# Substitutions in a minibinder against a TusE/DsrC/DsvC family sulfur relay protein

The target is a TusE/DsrC/DsvC family sulfur relay protein from Pseudomonadota.

Target sequence: MSEARATADTLLIEGTEYRLDQGGYLLDSSCWTKGFAEAMAVKESLQLNPEHWQLIEFARNHYFRYDDTPAMRVLVKWTRKQFGNENGNSRYLYRLFPEGPGKQLSLLAGLPKPVSCI

Starting binder sequence: SRSRYLRFVDQMIPLLRAVGFTPRSTASIRRMLEEMGDPEQAARFVEEFFDDPEEQKFVRQLEQLLREFLRENQ

Predicted structure:
């Protein structure tokens, strides 16, 4: 009945308030916007290129279809198909997301903290 | 012990650099490995980075490092 929980942080972008959990992940993935992703990219010191956007869209579609964020092997396989064999590896994903592809992709895509630490 | 575990983590760093991770990405991975604190979990985590068949030599090197760590822990 009564719940004593830590208060979520918020991110305010041009008058819109986005509620975050303690790890900085968006609490309500359905409220996500491209503007949220852009503001989060600034916080993560990332310059979003077309490959980032395609991976964000893939991760969001994956989450809403399978109720889970994509695992590293899923990301690598999709990246290989989409961006070619030379880029279908974890090193390429870490170049796009230096602090961890699973972590940073979920932050940008407005998805929950990944189950694994990737 | 924790300091021995951290030296084990240090031994995996050259494998990450050899497979092509940048210094920035390697530092991020190192921090993740340090938080794990479990040598078998850490080795499995790093093993997933060797996702090309030509990279199986790095998997074997990683397995040797883990075996040496476990043997010395006796």
């Amino acid at each position: 009945m009564s719940e004593a929980r830590a208060t979520a942080d918020t991110l305010l972008i041009e008058g819109t308030e986005y509620r975050l959990d303690q790890g900085g992940y968006l609490l309500d993935s359905s409220c996500w916007t491209k503007g949220f992703a852009e503001a989060m990219a600034v916080k993560e010191s990332l310059q979003l290129n077309p490959e980032h956007w395609q991976l964000i869209e893939f991760a969001r579609n994956h989450y809403f279809r399978y109720d889970d964020t994509p695992a590293m092997r899923v990301l690598v396989k999709w990246t290989r198909k989409q961006f070619g064999n030379e880029n279908g590896n974890s090193r390429y994903l870490y170049r796009l997301f230096p602090e961890g592809p699973g972590k940073q992709l979920s932050l940008l895509a407005g998805l929950p903290k990944p189950v694994s630490c990737i | 012990s924790r300091s021995r575990y951290l030296r084990f983590v240090d031994q995996m760093i050259p494998l990450l650099r050899a497979v092509g991770f940048t210094p920035r990405s390697t530092a991020s991975i190192r921090r993740m490995l340090e938080e794990m604190g479990d040598p078998e979990q850490a080795a499995r985590f790093v093993e997933e980075f060797f996702d090309d068949p030509e990279e199986q030599k790095f998997v074997r090197q990683l397995e040797q490092l883990l075996r040496e760590f476990l043997r010395e822990n006796q």

All structures and outcomes here are computed predictions, and none has been tested in the laboratory.

## The binder's first two helices and the loop between them

The first candidate carries V19Y/R31Y. In the starting binder, V19 on helix 1 rests against target R91 and hydrogen-bonds to it through the backbone, while R31 on helix 2 forms a salt bridge with target E99. Predicted binding is essentially unchanged, so the start remains the parent sequence. Y19 keeps the same contacts, as a backbone bond needs no particular side chain. Y31 has no lasting partner, which suggests that this salt bridge is dispensable.

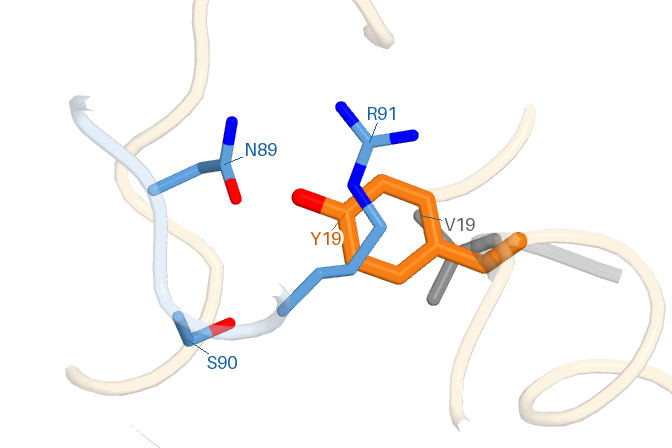
V19Y near target N89, S90 and R91, with the old side chain in gray, the new one in orange and target residues in blue. In every panel, a dashed line is a polar contact in that particular model; the text goes by what most predictions agree on, which may be fewer bonds.

S25A/M32E alters helix 2, where binder S25 lies against target Y94 and hydrogen-bonds to its backbone, and M32 only grazes target Y94, E99, G100 and C117. The pair outperforms the start in silico and becomes the parent sequence. A25 still meets Y94 without the hydrogen bond, E32 settles against target C117 and I118, and binder D52 gains a salt bridge to target R91. Alanine favors helices and may suit the aromatic neighbor, but either substitution could be responsible.

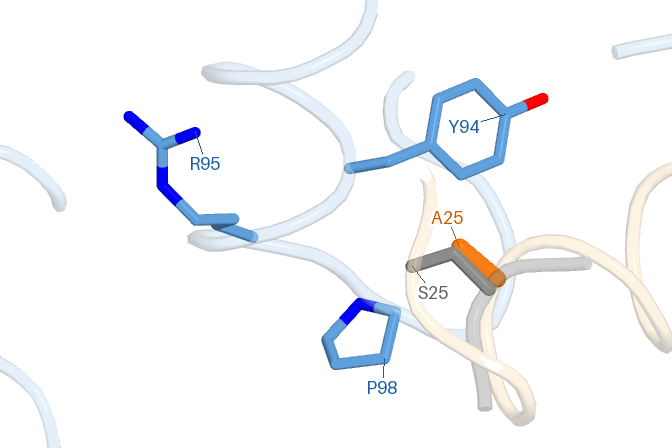
S25A beside target Y94, R95 and P98.

F21D changes the loop after helix 1, where the binder's phenylalanine nestles against target S90, R91 and Y94. Predicted binding is much weaker, and the binder can no longer be placed reliably. The ring probably anchors the interface, covering nonpolar surface that a short, charged aspartate cannot.

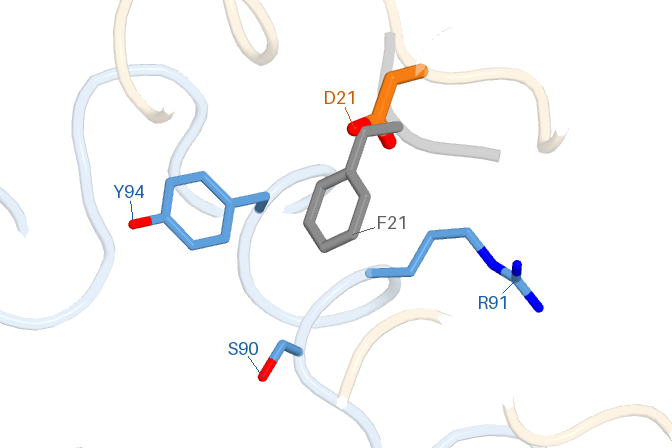
F21D with target S90, R91 and Y94.

In A25S/E32D, the residues replaced are binder A25, which touches target Y94, and E32, which touches target C117 and I118. The combination is expected to hurt badly. No trustworthy binding arrangement emerges. Since the starting binder accommodated S25, suspicion falls on aspartate's shorter reach and poorer helix propensity, though E32D is not tested alone.

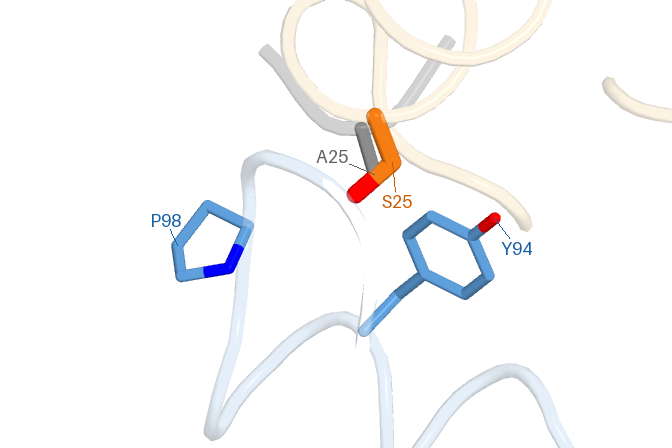
A25S next to target Y94 and P98.

## Around target S90, R91 and Y94

F49V/D52E involves helix 3 and the following loop. Binder F49 contacts target M72, S90 and I118, while D52 touches target N89 and pairs with R91. The candidate performs about equally in silico and is not kept. V49 retains only S90 and E52 loses the salt bridge, but binder D51 picks up hydrogen bonds to target S90. These gains and losses may cancel.

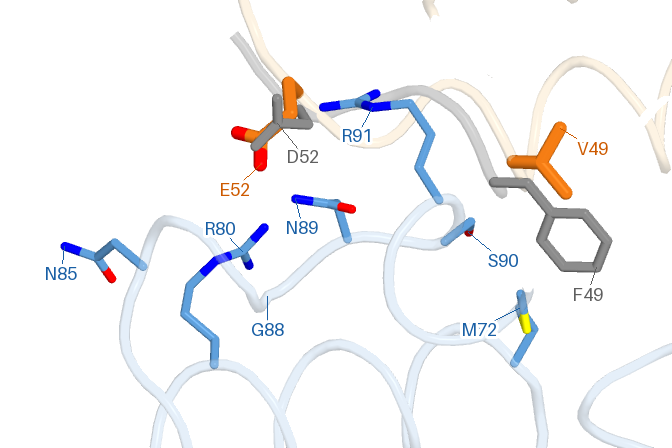
F49V/D52E among target M72, R80, N85, G88, N89, S90 and R91.

G20Y adds a ring in the binder's first loop, at a glycine that just brushes target R91. It underperforms severely in silico, with no dependable placement on the target. Glycine can adopt backbone angles that other residues find costly, so tyrosine may distort the turn that presents binder F21, or simply crowd it.

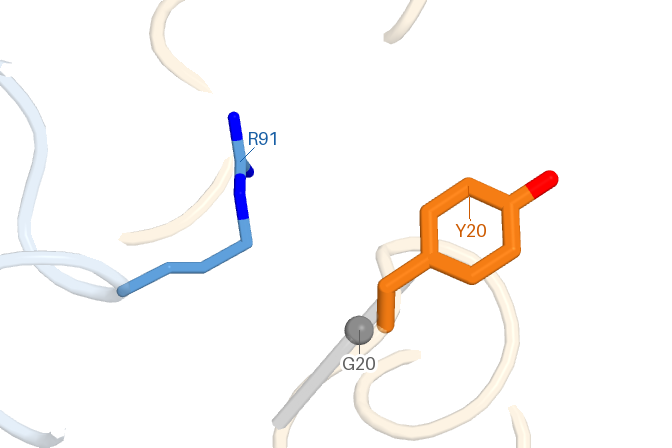
G20Y near target R91.

With A25P, proline replaces the helix 2 alanine that sits against target Y94. Predicted binding is far weaker. The binder shifts: P25 meets target P98 instead, binder F21 loses target S90, and binder F45 leaves target I118. Proline's ring constrains the backbone and removes an amide hydrogen, which may reshape helix 2 in ways that new contacts elsewhere cannot offset.

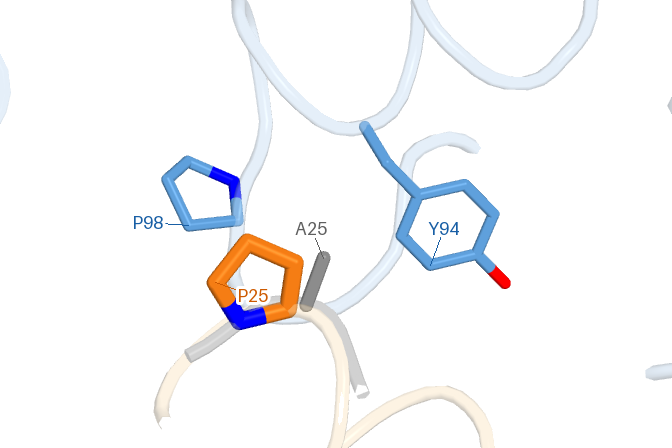
A25P with target Y94 and P98.

F49L revisits the helix 3 phenylalanine that reaches target M72, S90 and I118. This substitution is expected to help, and it joins the parent sequence. Of those partners, L49 keeps only S90, while binder D51 gains hydrogen bonds to that serine's side chain and backbone. A smaller hydrophobic residue may let the adjoining loop seat better. The valine candidate gained similar bonds without a net benefit, so leucine's shape or the retention of D52 may also matter.

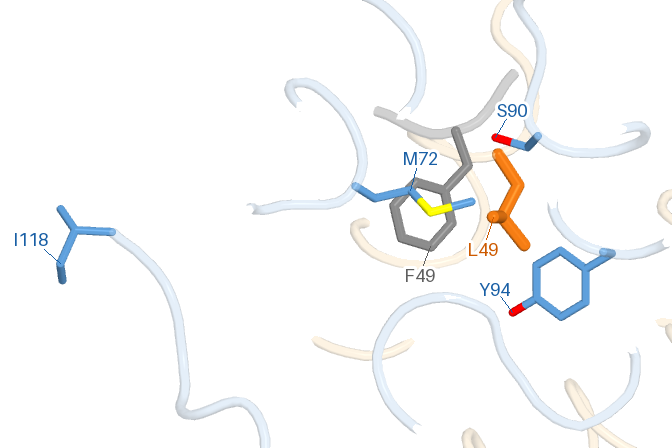
F49L amid target M72, S90, Y94 and I118.

## Helix 2 and the stretch from target Y94 to E99

A25R/I29L replaces binder residues a helical turn apart, both lying against target Y94. The candidate underperforms its parent by a wide margin in silico. Its position on the target is unresolved. Arginine may be too large for the space that alanine fills, although leucine's different branching could also upset the fit.

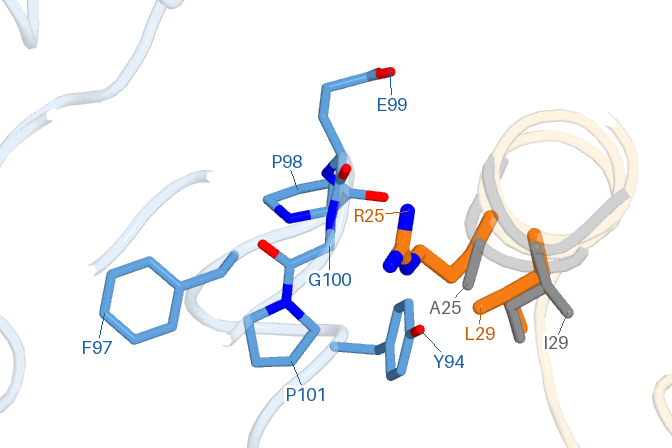
A25R/I29L, overlaid on the parent's pose, with target Y94, F97, P98, E99, G100 and P101.

Next comes R24K/S28Q. Binder R24 leans on target P98 and forms a salt bridge with E99, while S28 touches that glutamate and hydrogen-bonds to its backbone. Predicted binding is weaker. Q28 preserves the serine's contacts, whereas K24 keeps P98 but loses the salt bridge. Lysine has the same charge as arginine but lacks its broad hydrogen-bonding group, a plausible cause that this pair cannot isolate.

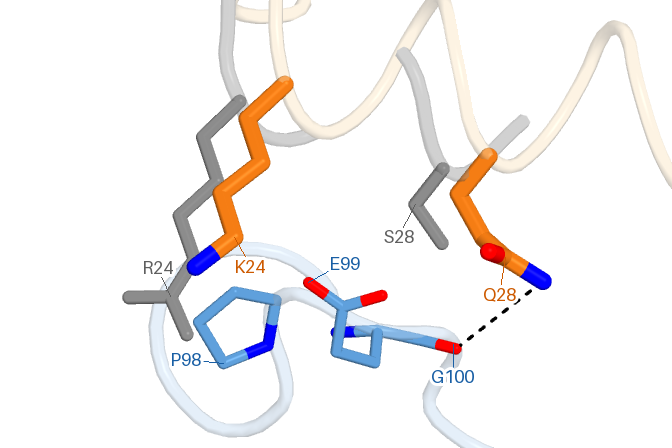
R24K/S28Q facing target P98, E99 and G100.

## Binder positions near target R91

F21W enlarges the binder ring that lies against target S90, R91 and Y94. It is expected to hurt considerably. Tryptophan touches the same residues, but binder L49 loses contact with target S90. The larger ring may push neighboring parts of the interface apart, so aromatic character alone seems insufficient.

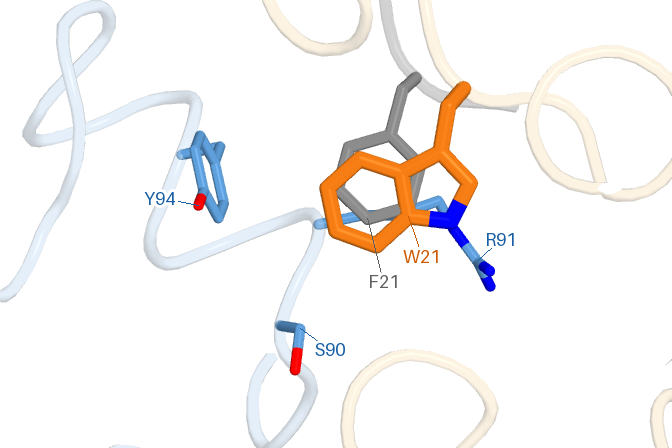
F21W against target S90, R91 and Y94.

V19A trims a helix 1 valine that, in the current parent sequence, only skims target R91. Predicted binding is stronger, and the alanine is carried forward. A19 is just as peripheral, while binder D51 now also rests against target S90. The contacts explain little here, though alanine's greater helix propensity may contribute.

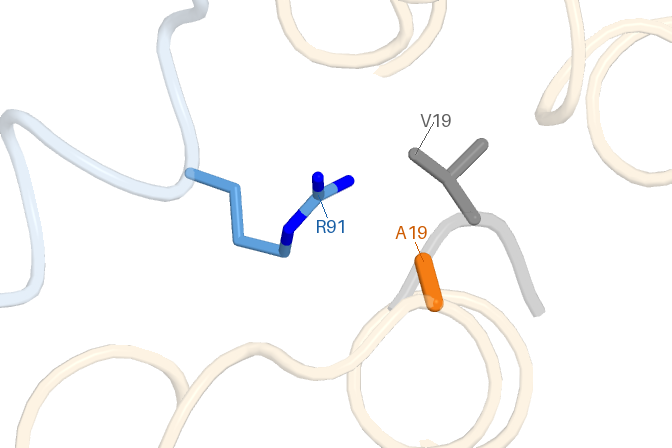
V19A beside target R91.

## Near target Y94, C117 and E99

E32P affects a helix 2 glutamate that by now makes only glancing contact with target C117. The candidate underperforms in silico. P32 has no persistent partner, and the hydrogen bond from binder S28 moves from the backbone of target E99 to that of P98. With so little direct contact to lose, a disturbed helix is the likelier cause.

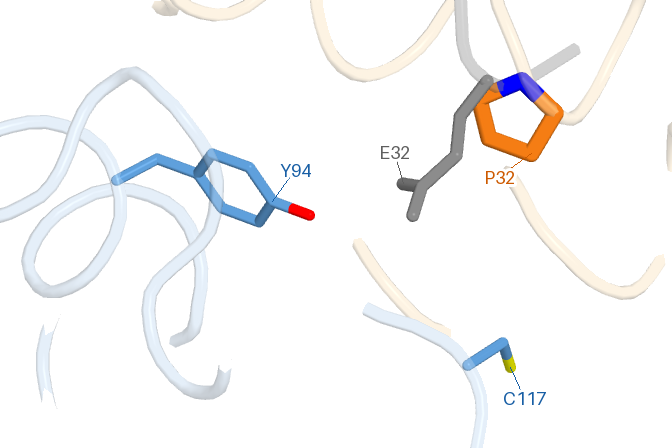
E32P near target Y94 and C117.

S28V removes the binder hydroxyl at a position that touches target E99 and hydrogen-bonds to its backbone. This is expected to hurt. V28 stays against E99 but cannot supply the side-chain bond, and binder D51 sits less closely on target S90. A branched, nonpolar group probably suits this exposed target backbone less well than serine.

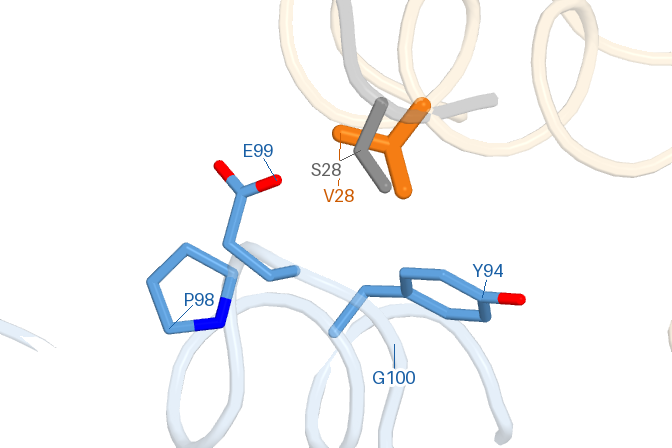
S28V with target Y94, P98, E99 and G100.

F21W returns, now in the parent sequence containing A19, again replacing the ring that meets target S90, R91 and Y94. Predicted binding is much weaker. W21 keeps those neighbors, but binder D51 loosens against target S90 and binder D52 loses its salt bridge to target R91. The smaller residue at 19 apparently does not make room for tryptophan.

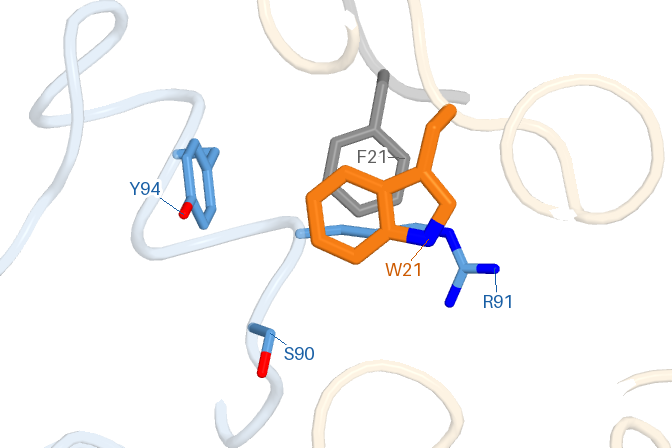
F21W in the A19 background, with target S90, R91 and Y94.

## The site formed by target E44, P98 and E99

A19V/R24A combines changes on helices 1 and 2. Binder A19 scarcely reaches target R91, while R24 now hydrogen-bonds to the backbone of target E44, lies along P98 and E99, and forms a salt bridge with E99. In silico, the pair underperforms the parent sequence. V19 rests on R91, but A24 retains only a faint contact with P98. Both may contribute, since alanine was already preferred at 19.

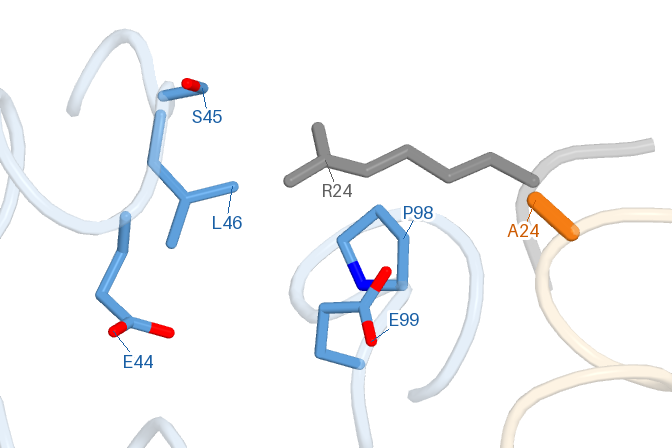
R24A, from the paired substitution, with target E44, S45, L46, P98 and E99.

R24A is then made alone, removing the same binder arginine from target E44, P98 and E99. Here too, predicted binding is weaker. Alanine again hardly reaches P98, and this time the loss can be assigned to position 24. Arginine likely suits the site because its long chain covers the proline while its charged tip engages the glutamate and nearby backbone.

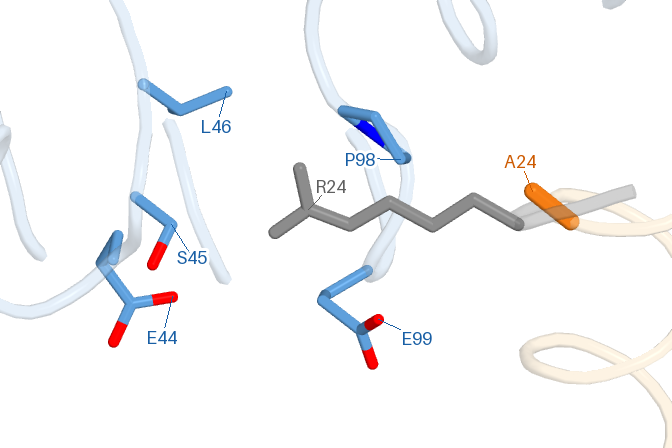
R24A alone, with target E44, S45, L46, P98 and E99.

## The edges of the interface and the loop at target S90

In R31G/Q56R, binder R31 is a salt-bridge partner of target E99, and Q56 on helix 4 has no consistent target contact. The candidate outperforms the parent sequence in silico and takes its place. Neither new residue holds a steady contact. Binder A25 now reaches target P98, while binder S28 loses its hydrogen bond to target E99. Helix 2 may seat slightly differently, but the contacts neither explain the gain clearly nor assign it to one substitution.

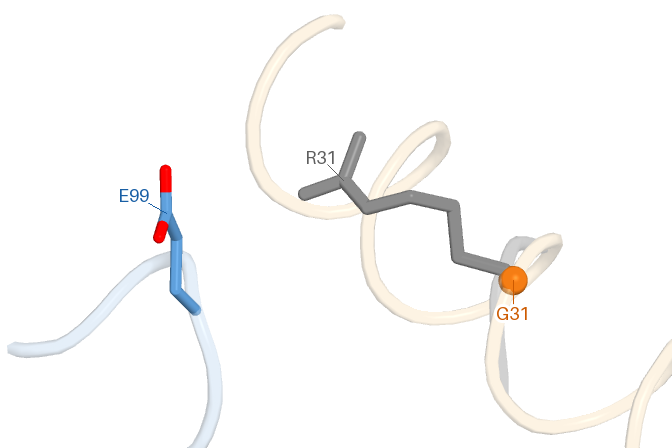
R31G near target E99.

A25I/D51S replaces binder A25, which touches target Y94 and P98, and D51, which lies against target N89 and S90 and hydrogen-bonds to S90. Together they are expected to hurt, and the parent sequence stays. The binder shifts, with I25 keeping its partners but S51 merely brushing target V76 and R80. Binder R24 also loses its hydrogen bonds to the backbone of target E44 and S45. Added bulk at 25, the missing carboxylate at 51, or both could be responsible.

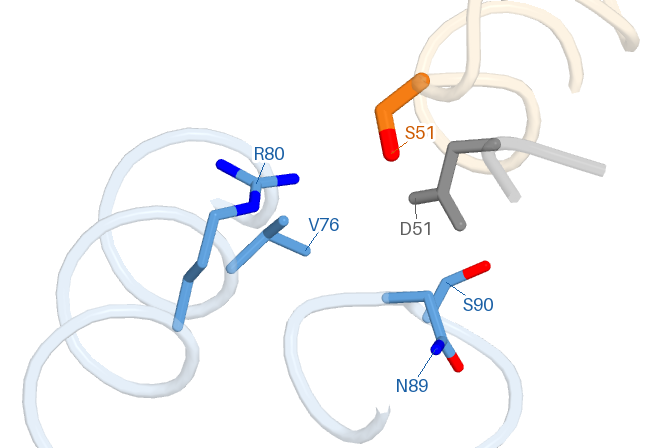
D51S with target V76, R80, N89 and S90.

## The resulting interface

The best design carries V19A/S25A/R31G/M32E/F49L/Q56R. Its predicted binding is far stronger than that of the start, and its interface is modelled with confidence.

Final binder sequence: SRSRYLRFVDQMIPLLRAAGFTPRATASIRGELEEMGDPEQAARFVEELFDDPEERKFVRQLEQLLREFLRENQ

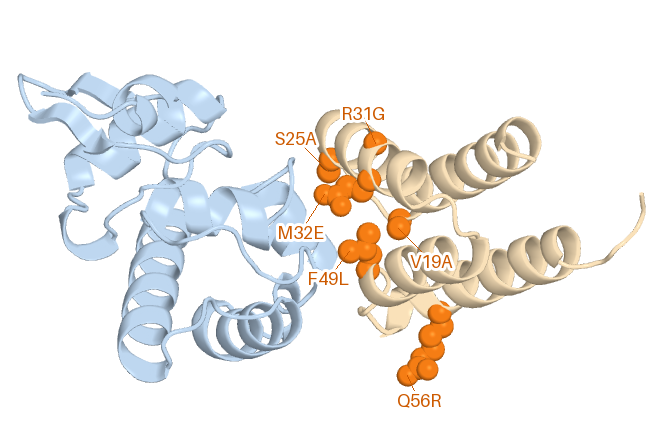
The final complex, with the target in pale blue, the binder in pale orange and side chains that differ from the start as orange spheres.

The predictions favor a closely fitted nonpolar core around target Y94. Binder F21 covers target S90, R91 and Y94, and both aspartate and tryptophan fare far worse there. Binder A25, I29 and L49 also meet Y94, with binder F45 against target I118. Leucine is preferred to phenylalanine at 49. Position 25 appears to need a small side chain, although the larger ones other than proline were tried only in pairs.

Around that core, the predictions favor specific polar partners. Binder R24 engages target P98, E99 and the backbone of E44 and S45, and serine is preferred to valine at binder position 28, beside target E99. On the other side, binder D51 hydrogen-bonds to target S90, while binder D52 and E55 balance the charge of target R91. Not every salt bridge is needed, as the best design does without the one from binder R31.

Within the binder, the predictions favor alanine over valine at 19 and keeping glycine at 20. They argue against proline at 25 or 32, extra bulk at 20 or 21, and shortening the arginine at 24.